Side-chain swaps in a nanobody against an archaeal fibronectin-binding domain-containing protein

The target was an archaeal fibronectin-binding domain-containing protein, or possibly one domain of it, with the sequence: MTLEEVGSMAEELRRLPGPYEILELRDGETAILRIVSWERGSIVIHPRYPGAPPEKEIPVLRVHVPETVKPYPPRYWDITAKTLQAQLLPLLTEPGYENYEYVITAHGVAPRKRFTLERRPL

Its site, formed by loops and strands, was addressed by a 117-residue nanobody with the starting sequence: QVQLQESGGGLVEAGGSLRLSCLGSGLTLSSYNMGWFRQAPGKEREFVASILRRDGSTNYADSVKGRFTISRDNAKNTVYLQMSSLKPEDTAVYYCAGERSPSSAVWGQGTQVTVSS

Modelled complex:
């Protein structure tokens, strides 16, 4: 899935309920996720750059994780980075996606932040 | 060095109250989702309460809803657990924990709470 496809789908997604738990990784940080279910939707953010609108609705990939990954509710992470959504969505749409660990490493800082994504069998 | 230090535990009679404190050193607690967990002897650690950094929303285990309140004082870099209407089954070591991301969890050493009948 391309960045353009992820972006264009946002207008057709419903707003996700509950508190947002945005996955934020610093340069060089790695997250290892087990994903038990996932959903696409949108969330409202409040961008802080000069001239920004007071609210902006963006596409999100909400990934639900087991207690061993996130021991407190809400037990999900909201992925807002479009490049990471584009890498992860094709994998999550495959049958058996829940049988892998997803290893995500952030590189650099916004706006040029990039992610490497590996998966390995459980 | 990043540390969480719990305090305020002790012995209390059933029906009583305690306030636990979690002081952060080397980290700014308002940048973390903060939580309280507990572990009784021979049992698995269980979630008690959390407070989210982004909007301050709180969550509680069903067993403590209405009796325990989590709060945060950013000026003191401290998270609290106000426990009231305590029961013997609340007896446990209570741990403070913080998480900024899946890769950044921090745990305290724990404080003992003992509720006598």
């Amino acid at each position: 899935m391309t960045l353009e496809e992820v972006g264009s789908m946002a207008e057709e997604l419903r707003r996700l309920p509950g508190p947002y738990e945005i996955l934020e990784l610093r340069d060089g940080e790695t997250a290892i996720l087990r994903i038990v279910s996932w959903e696409r939707g949108s969330i409202v953010i409040h961008p802080r750059y000069p001239g920004a609108p007071p609210e902006k609705e963006i596409p999100v990939l909400r990934v639900h994780v087991p207690e061993t990954v996130k021991p407190y509710p809400p037990r999900y992470w909201d992925i807002t980075a479009k490049t990471l959504q584009a890498q992860l969505l094709p994998l999550l749409t495959e049958p058996g996606y829940e049988n892998y660990e997803y290893v995500i490493t952030a590189h650099g800082v916004a706006p040029r932040k990039r992610f490497t994504l590996e998966r390995r069998p459980l | 060095q990043v540390q969480l230090q719990e305090s305020g535990g002790g012995l209390v009679e059933a029906g009583g109250s305690l306030r636990l404190s979690c002081l952060g050193s080397g980290l700014t607690l308002s940048s973390y989702n903060m939580g309280w967990f507990r572990q009784a002897p021979g049992k698995e650690r269980e979630f008690v309460a959390s407070i989210l950094r982004r909007d301050g929303s709180t969550n509680y285990a069903d067993s403590v809803k209405g009796r325990f309140t989590i709060s945060r004082d950013n000026a003191k870099n401290t998270v609290y657990l106000q426990m009231s209407s305590l029961k013997p089954e609340d007896t446990a070591v209570y741990y403070c924990a913080g998480e900024r991301s899946p890769s950044s969890a921090v745990w305290g050493q724990g404080t003992q709470v003992t509720v006598s009948s």

The site included an acidic and hydrophobic loop from Pro19 to Arg26, a strand from Glu29 to Leu33, a proline-rich loop from Val69 to Pro74, and Trp77. Numbering is sequential along each chain and follows no antibody scheme. All structures and binding changes described here were predicted by computation, not measured. Each candidate was built on and compared with the running best, initially the starting design, and swaps were carried forward only where stated.

The first candidate carried R53I/E99N. Binder Arg53, in CDR2, had formed a salt bridge with target Glu24, while Glu99, in CDR3, had hydrogen-bonded to target Tyr72 and rested against it and Trp77. The predicted consequence for binding was severe impairment. No reliable pose emerged. Removing a charge and shortening a hydrogen-bonding side chain could both have contributed.

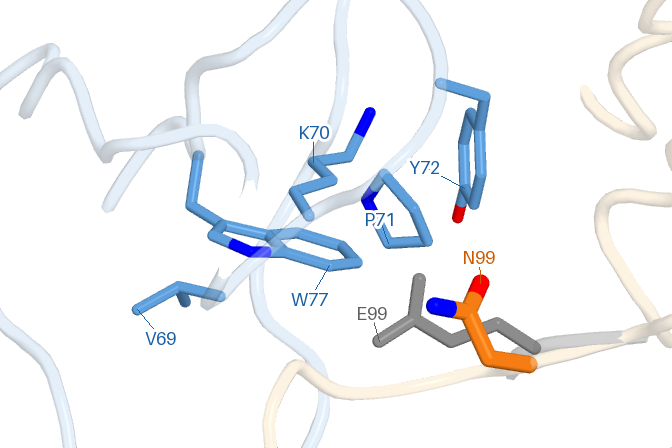
E99N is overlaid on the earlier pose near target Tyr72 and Trp77, with the old side chain gray, the new one orange and target residues blue. Each close-up shows one of several predicted models, with close polar atoms joined by dashes; only those that persist from model to model count as bonds in the text.

The swap S57T altered a CDR2 serine that only grazed target Pro19. Given this change, the nanobody was expected to bind about as well as before. Threonine also just reached Pro19, suggesting that its extra methyl group had little to engage, although binder Arg54 gained contact with target Tyr20.

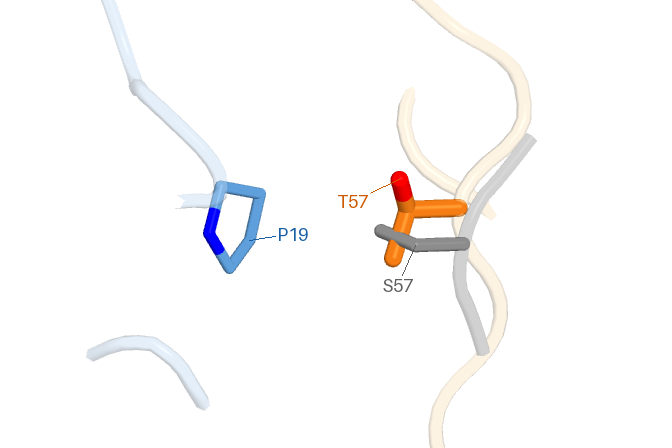
S57T is shown beside target Pro19.

In R54E, the outgoing CDR2 arginine had lain against target Ile22 and paired with Glu24. The likely effect was weaker predicted binding. The glutamate touched target Tyr20 but kept neither earlier contact, and its negative charge probably suited this acidic loop poorly.

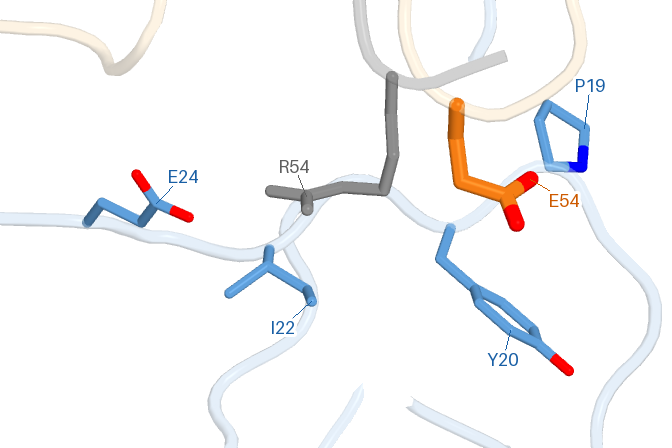
R54E is shown with target Tyr20, Ile22 and Glu24.

E99Q/P102I replaced the glutamate bonded to target Tyr72 and a CDR3 proline nestled among target Leu23, Ala31, Leu33 and Trp77. In this candidate, modelled recognition of the target was poorer. The glutamine kept the hydrogen bond but lost the packing against Tyr72 and Trp77, while isoleucine met the same residues as proline. This comparison alone could not assign the loss to either swap.

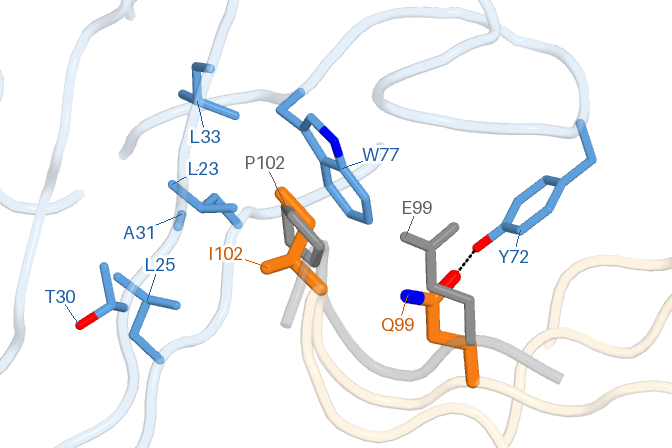
E99Q/P102I is shown with target Leu23, Ala31, Leu33, Tyr72 and Trp77.

Next came N33G/S103L. Binder Asn33, in CDR1, had hydrogen-bonded to target Glu21 and contacted Tyr72, whereas Ser103, in CDR3, had skimmed target Leu25, Glu29 and Thr30. The computed verdict on binding was strongly unfavorable, and the nanobody could not be placed with confidence. Glycine cannot supply the asparagine's side-chain contacts, and leucine may have crowded the strand, but neither swap was tested alone.

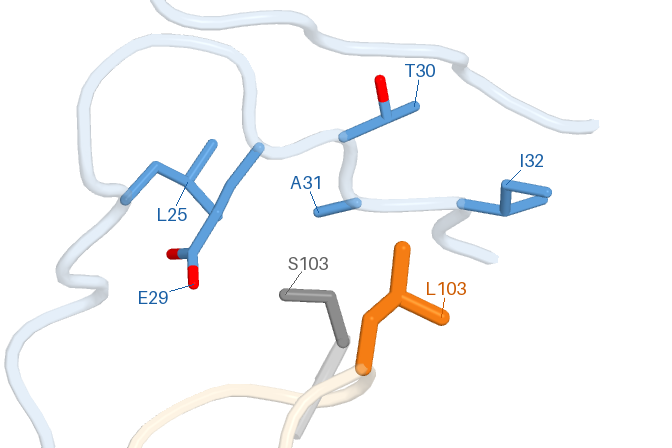
S103L is shown near target Leu25 and the strand from Glu29 to Ile32.

P102S changed only the proline seated against target Leu23, Ala31, Leu33 and Trp77. A large impairment of predicted binding followed, with no dependable pose. A small polar serine would be a poor partner for this hydrophobic patch, and losing the proline ring may also have loosened CDR3.

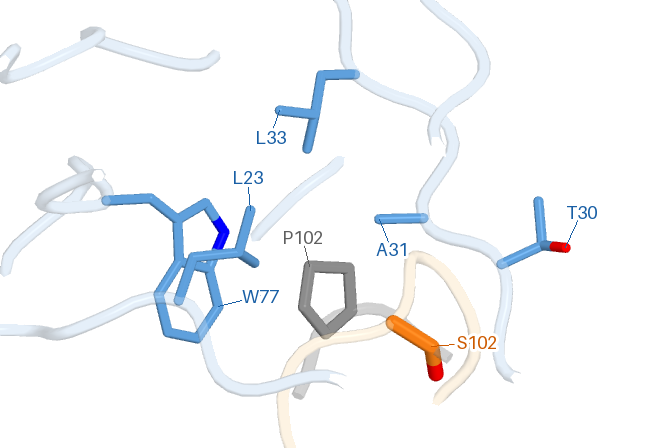
P102S is shown with target Leu23, Ala31, Leu33 and Trp77.

R53K/S103M exchanged the arginine paired with target Glu24 and the serine lying near target Glu29 and Thr30. With these swaps, the nanobody was expected to bind less well. Lysine scarcely reached Glu24, while methionine settled against target Ala31 and Ile32. The lost salt bridge may have outweighed the new packing, or the methionine may itself have been a burden.

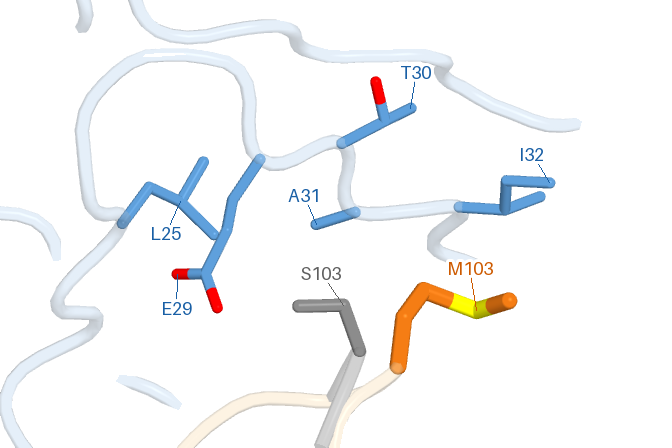
S103M is shown with target Glu29, Thr30, Ala31 and Ile32.

S101G removed a CDR3 side chain in light contact with target Glu24, Leu25, Glu29 and Trp77. The predicted effect was that binding weakened. Glycine stayed marginally in touch with Glu24 and Trp77, and binder Glu99 now lay near the similarly charged target Glu21. Greater loop flexibility and this repulsion were both plausible costs.

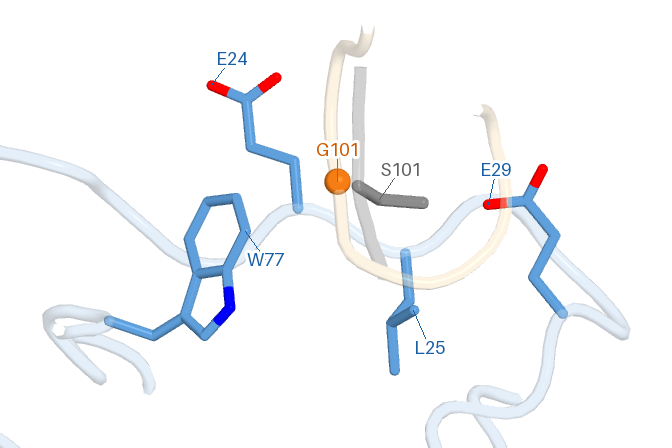
S101G is shown with target Glu24, Leu25, Glu29 and Trp77.

R54Y replaced the arginine that had contacted target Ile22 and formed a salt bridge with Glu24. In this candidate, predicted recognition was better, and it became the running best. Tyrosine lay along target Tyr20, Glu21 and Ile22 and hydrogen-bonded to Glu24. Its ring probably helped by covering more of the loop while retaining a polar link, which glutamate had not done. Elsewhere, binder Glu99 traded its hydrogen bond to target Tyr72 for a salt bridge with Lys70, and binder Asn59 lost contact with target Pro73.

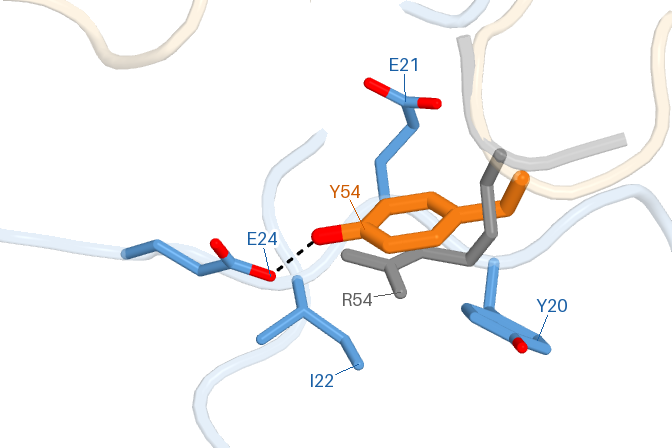
R54Y is shown with target Tyr20, Glu21, Ile22 and Glu24.

L52A/D55Y altered a CDR2 leucine resting on target Pro19 and Pro74 and an aspartate that just brushed Pro19. The modelled verdict on binding was unfavorable. The new tyrosine contacted target Tyr20 and His46 and hydrogen-bonded to His46 and the Val44 backbone. However, alanine made no lasting contact, and binder Tyr54 lost its packing against target Glu21. The gains at the edge of the site apparently failed to offset losses nearer its center.

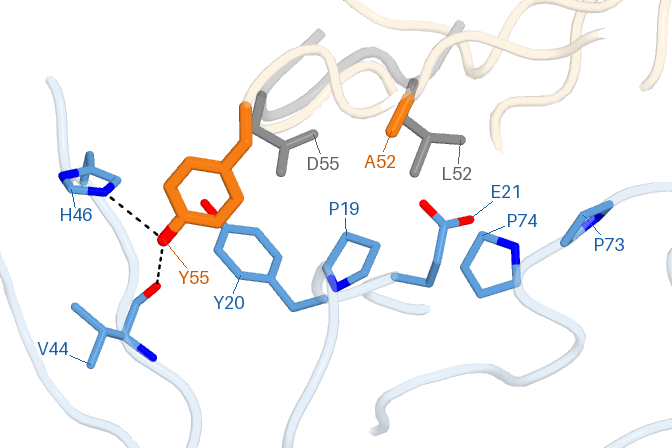
L52A/D55Y is shown with target Pro19, Tyr20, Val44, His46 and Pro74.

S103K replaced the serine bordering target Leu25, Glu29 and Thr30. What followed for predicted binding was a large impairment. Lysine made only glancing contact with target Ile32 and Glu101 and formed no salt bridge. The contacts did not explain the size of the loss, although a long charged chain may be difficult to accommodate beside this strand.

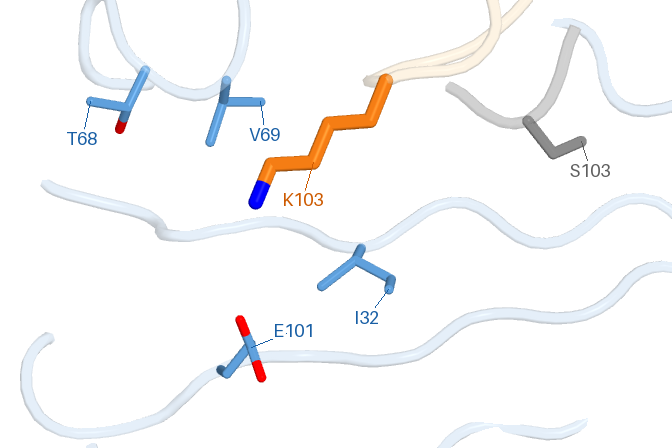
S103K is shown near target Ile32 and Glu101, with the old binder laid onto the new pose.

Y54I/S101G removed the tyrosine spread along target Tyr20 to Ile22 and bonded to Glu24, together with the serine lightly touching target Glu24, Leu25, Glu29 and Trp77. So altered, the nanobody was expected to bind far worse, and no trustworthy pose was found. S101G had been detrimental by itself in the starting design, and isoleucine, lacking both ring and hydroxyl, probably added to the loss.

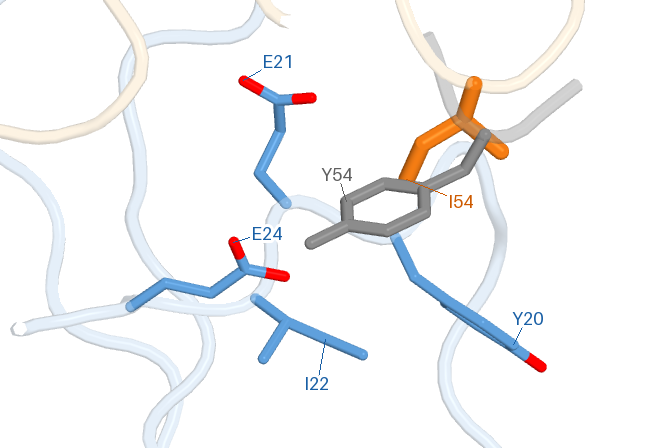
Y54I is shown with target Tyr20, Glu21, Ile22 and Glu24.

E99Q changed the glutamate that, in the running best, paired with target Lys70 and leaned on Trp77. The computed effect was much stronger binding, and this candidate became the running best. Glutamine hydrogen-bonded to target Tyr72 and the Val69 backbone and lay against Tyr72 and Trp77. Binder Asn33 also gained a hydrogen bond to Tyr72, and binder Leu52 gained contact with target Glu21 and Tyr72. A neutral amide can donate hydrogen bonds and is easier to bury among aromatic rings than a carboxylate, which probably outweighed the lost salt bridge. The result pointed to isoleucine as the liability in E99Q/P102I, although that candidate also lacked binder Tyr54.

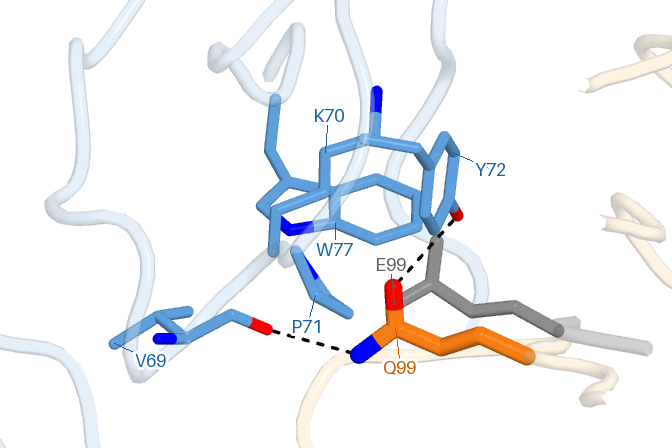
E99Q is shown with target Val69, Lys70, Tyr72 and Trp77.

S101T/S104D replaced two CDR3 serines, the first now hydrogen-bonded to target Glu29 and the second only grazing it. In this candidate, modelled recognition was better, and both swaps entered the running best. Threonine packed against target Leu25. Binder Arg100 and Ser103 gained hydrogen bonds to the target backbone at Glu24 and Ile32, respectively, while Ser103 gave up one to Glu29. The aspartate sat near the like charge of Glu29, so the gain may have come from a better-seated loop despite some repulsion. Neither swap could be credited separately.

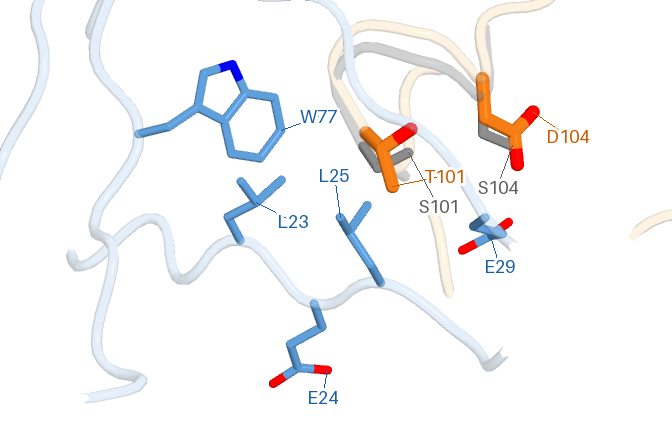
S101T/S104D is shown with target Glu24, Leu25 and Glu29.

Q99R exchanged the glutamine that bonded to target Tyr72 and the Val69 backbone and rested on Trp77. The predicted verdict on binding was strongly unfavorable, and no credible pose was obtained. The longer, charged arginine probably could not fit where the neutral amide had.

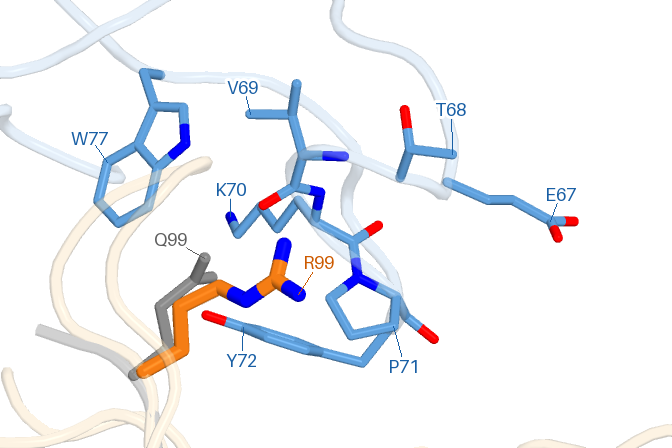
Q99R is overlaid on the earlier pose near target Val69, Lys70, Tyr72 and Trp77.

P102E replaced the proline surrounded by target Leu23, Ala31, Leu33, Val69 and Trp77. The computed consequence for binding was severe impairment. Glutamate retained only the Ala31 contact. Binder Gln99 lost its hold on target Val69 and Trp77, and binder Thr101 its packing on target Leu25, suggesting that a charge in this hydrophobic patch unsettled neighboring parts of CDR3.

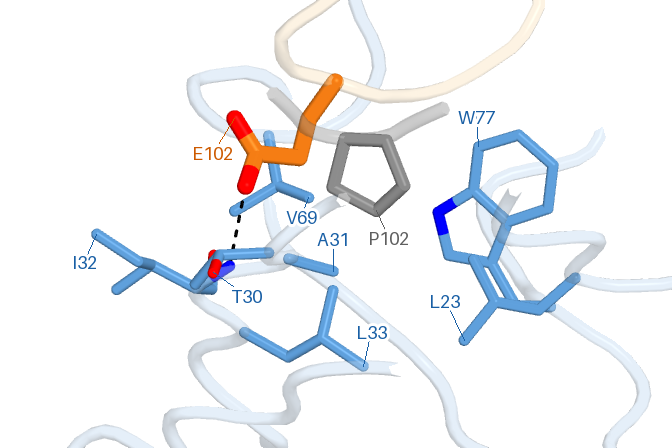
P102E is shown with target Leu23, Ala31, Leu33, Val69 and Trp77.

The best design overall carried R54Y/E99Q/S101T/S104D and was predicted to bind far better than the start, with a confidently modelled interface. Its sequence was: QVQLQESGGGLVEAGGSLRLSCLGSGLTLSSYNMGWFRQAPGKEREFVASILRYDGSTNYADSVKGRFTISRDNAKNTVYLQMSSLKPEDTAVYYCAGQRTPSDAVWGQGTQVTVSS

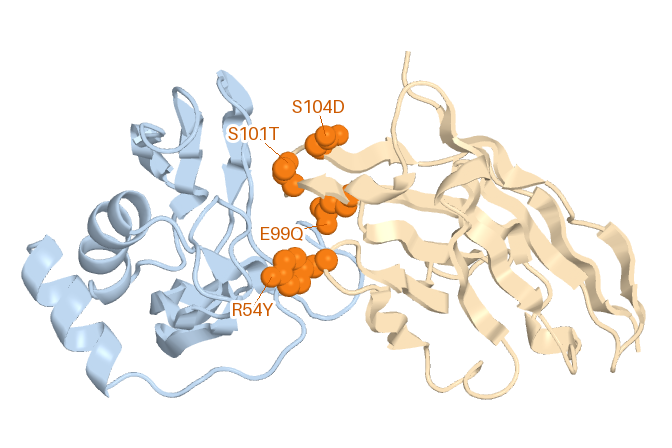
The final complex is shown with the target pale blue, the binder pale orange and side chains that differ from the start as orange spheres.

Taken together, the predictions favored a binder that surrounds target Tyr72 and fills the hydrophobic patch beside Trp77. In CDR3, this meant proline at 102 and a neutral amide of glutamine's length at 99. Binder Asn33 and Leu52 also enclosed Tyr72, as did the untested Phe37, Phe47 and Ser50. Along the target's acidic loop, the preferred residues were tyrosine at 54 and, less certainly, arginine at 53. In the final model, the former lay on target Tyr20 and Ile22 and the latter bonded to the Ile22 backbone, neither retaining its earlier link to Glu24. Binder Arg100 paired with target Glu29, and small hydroxyl-bearing residues suited binder positions 101 and 103, with Thr101 supported only in combination with Asp104.

The predictions argued against serine or glutamate at binder position 102, a charge at 99, glutamate at 54, glycine at 101 and lysine at 103. Trimming positions 33 or 52, or placing a large hydrophobic residue at 103, also appeared unfavorable, although that evidence came only from paired swaps.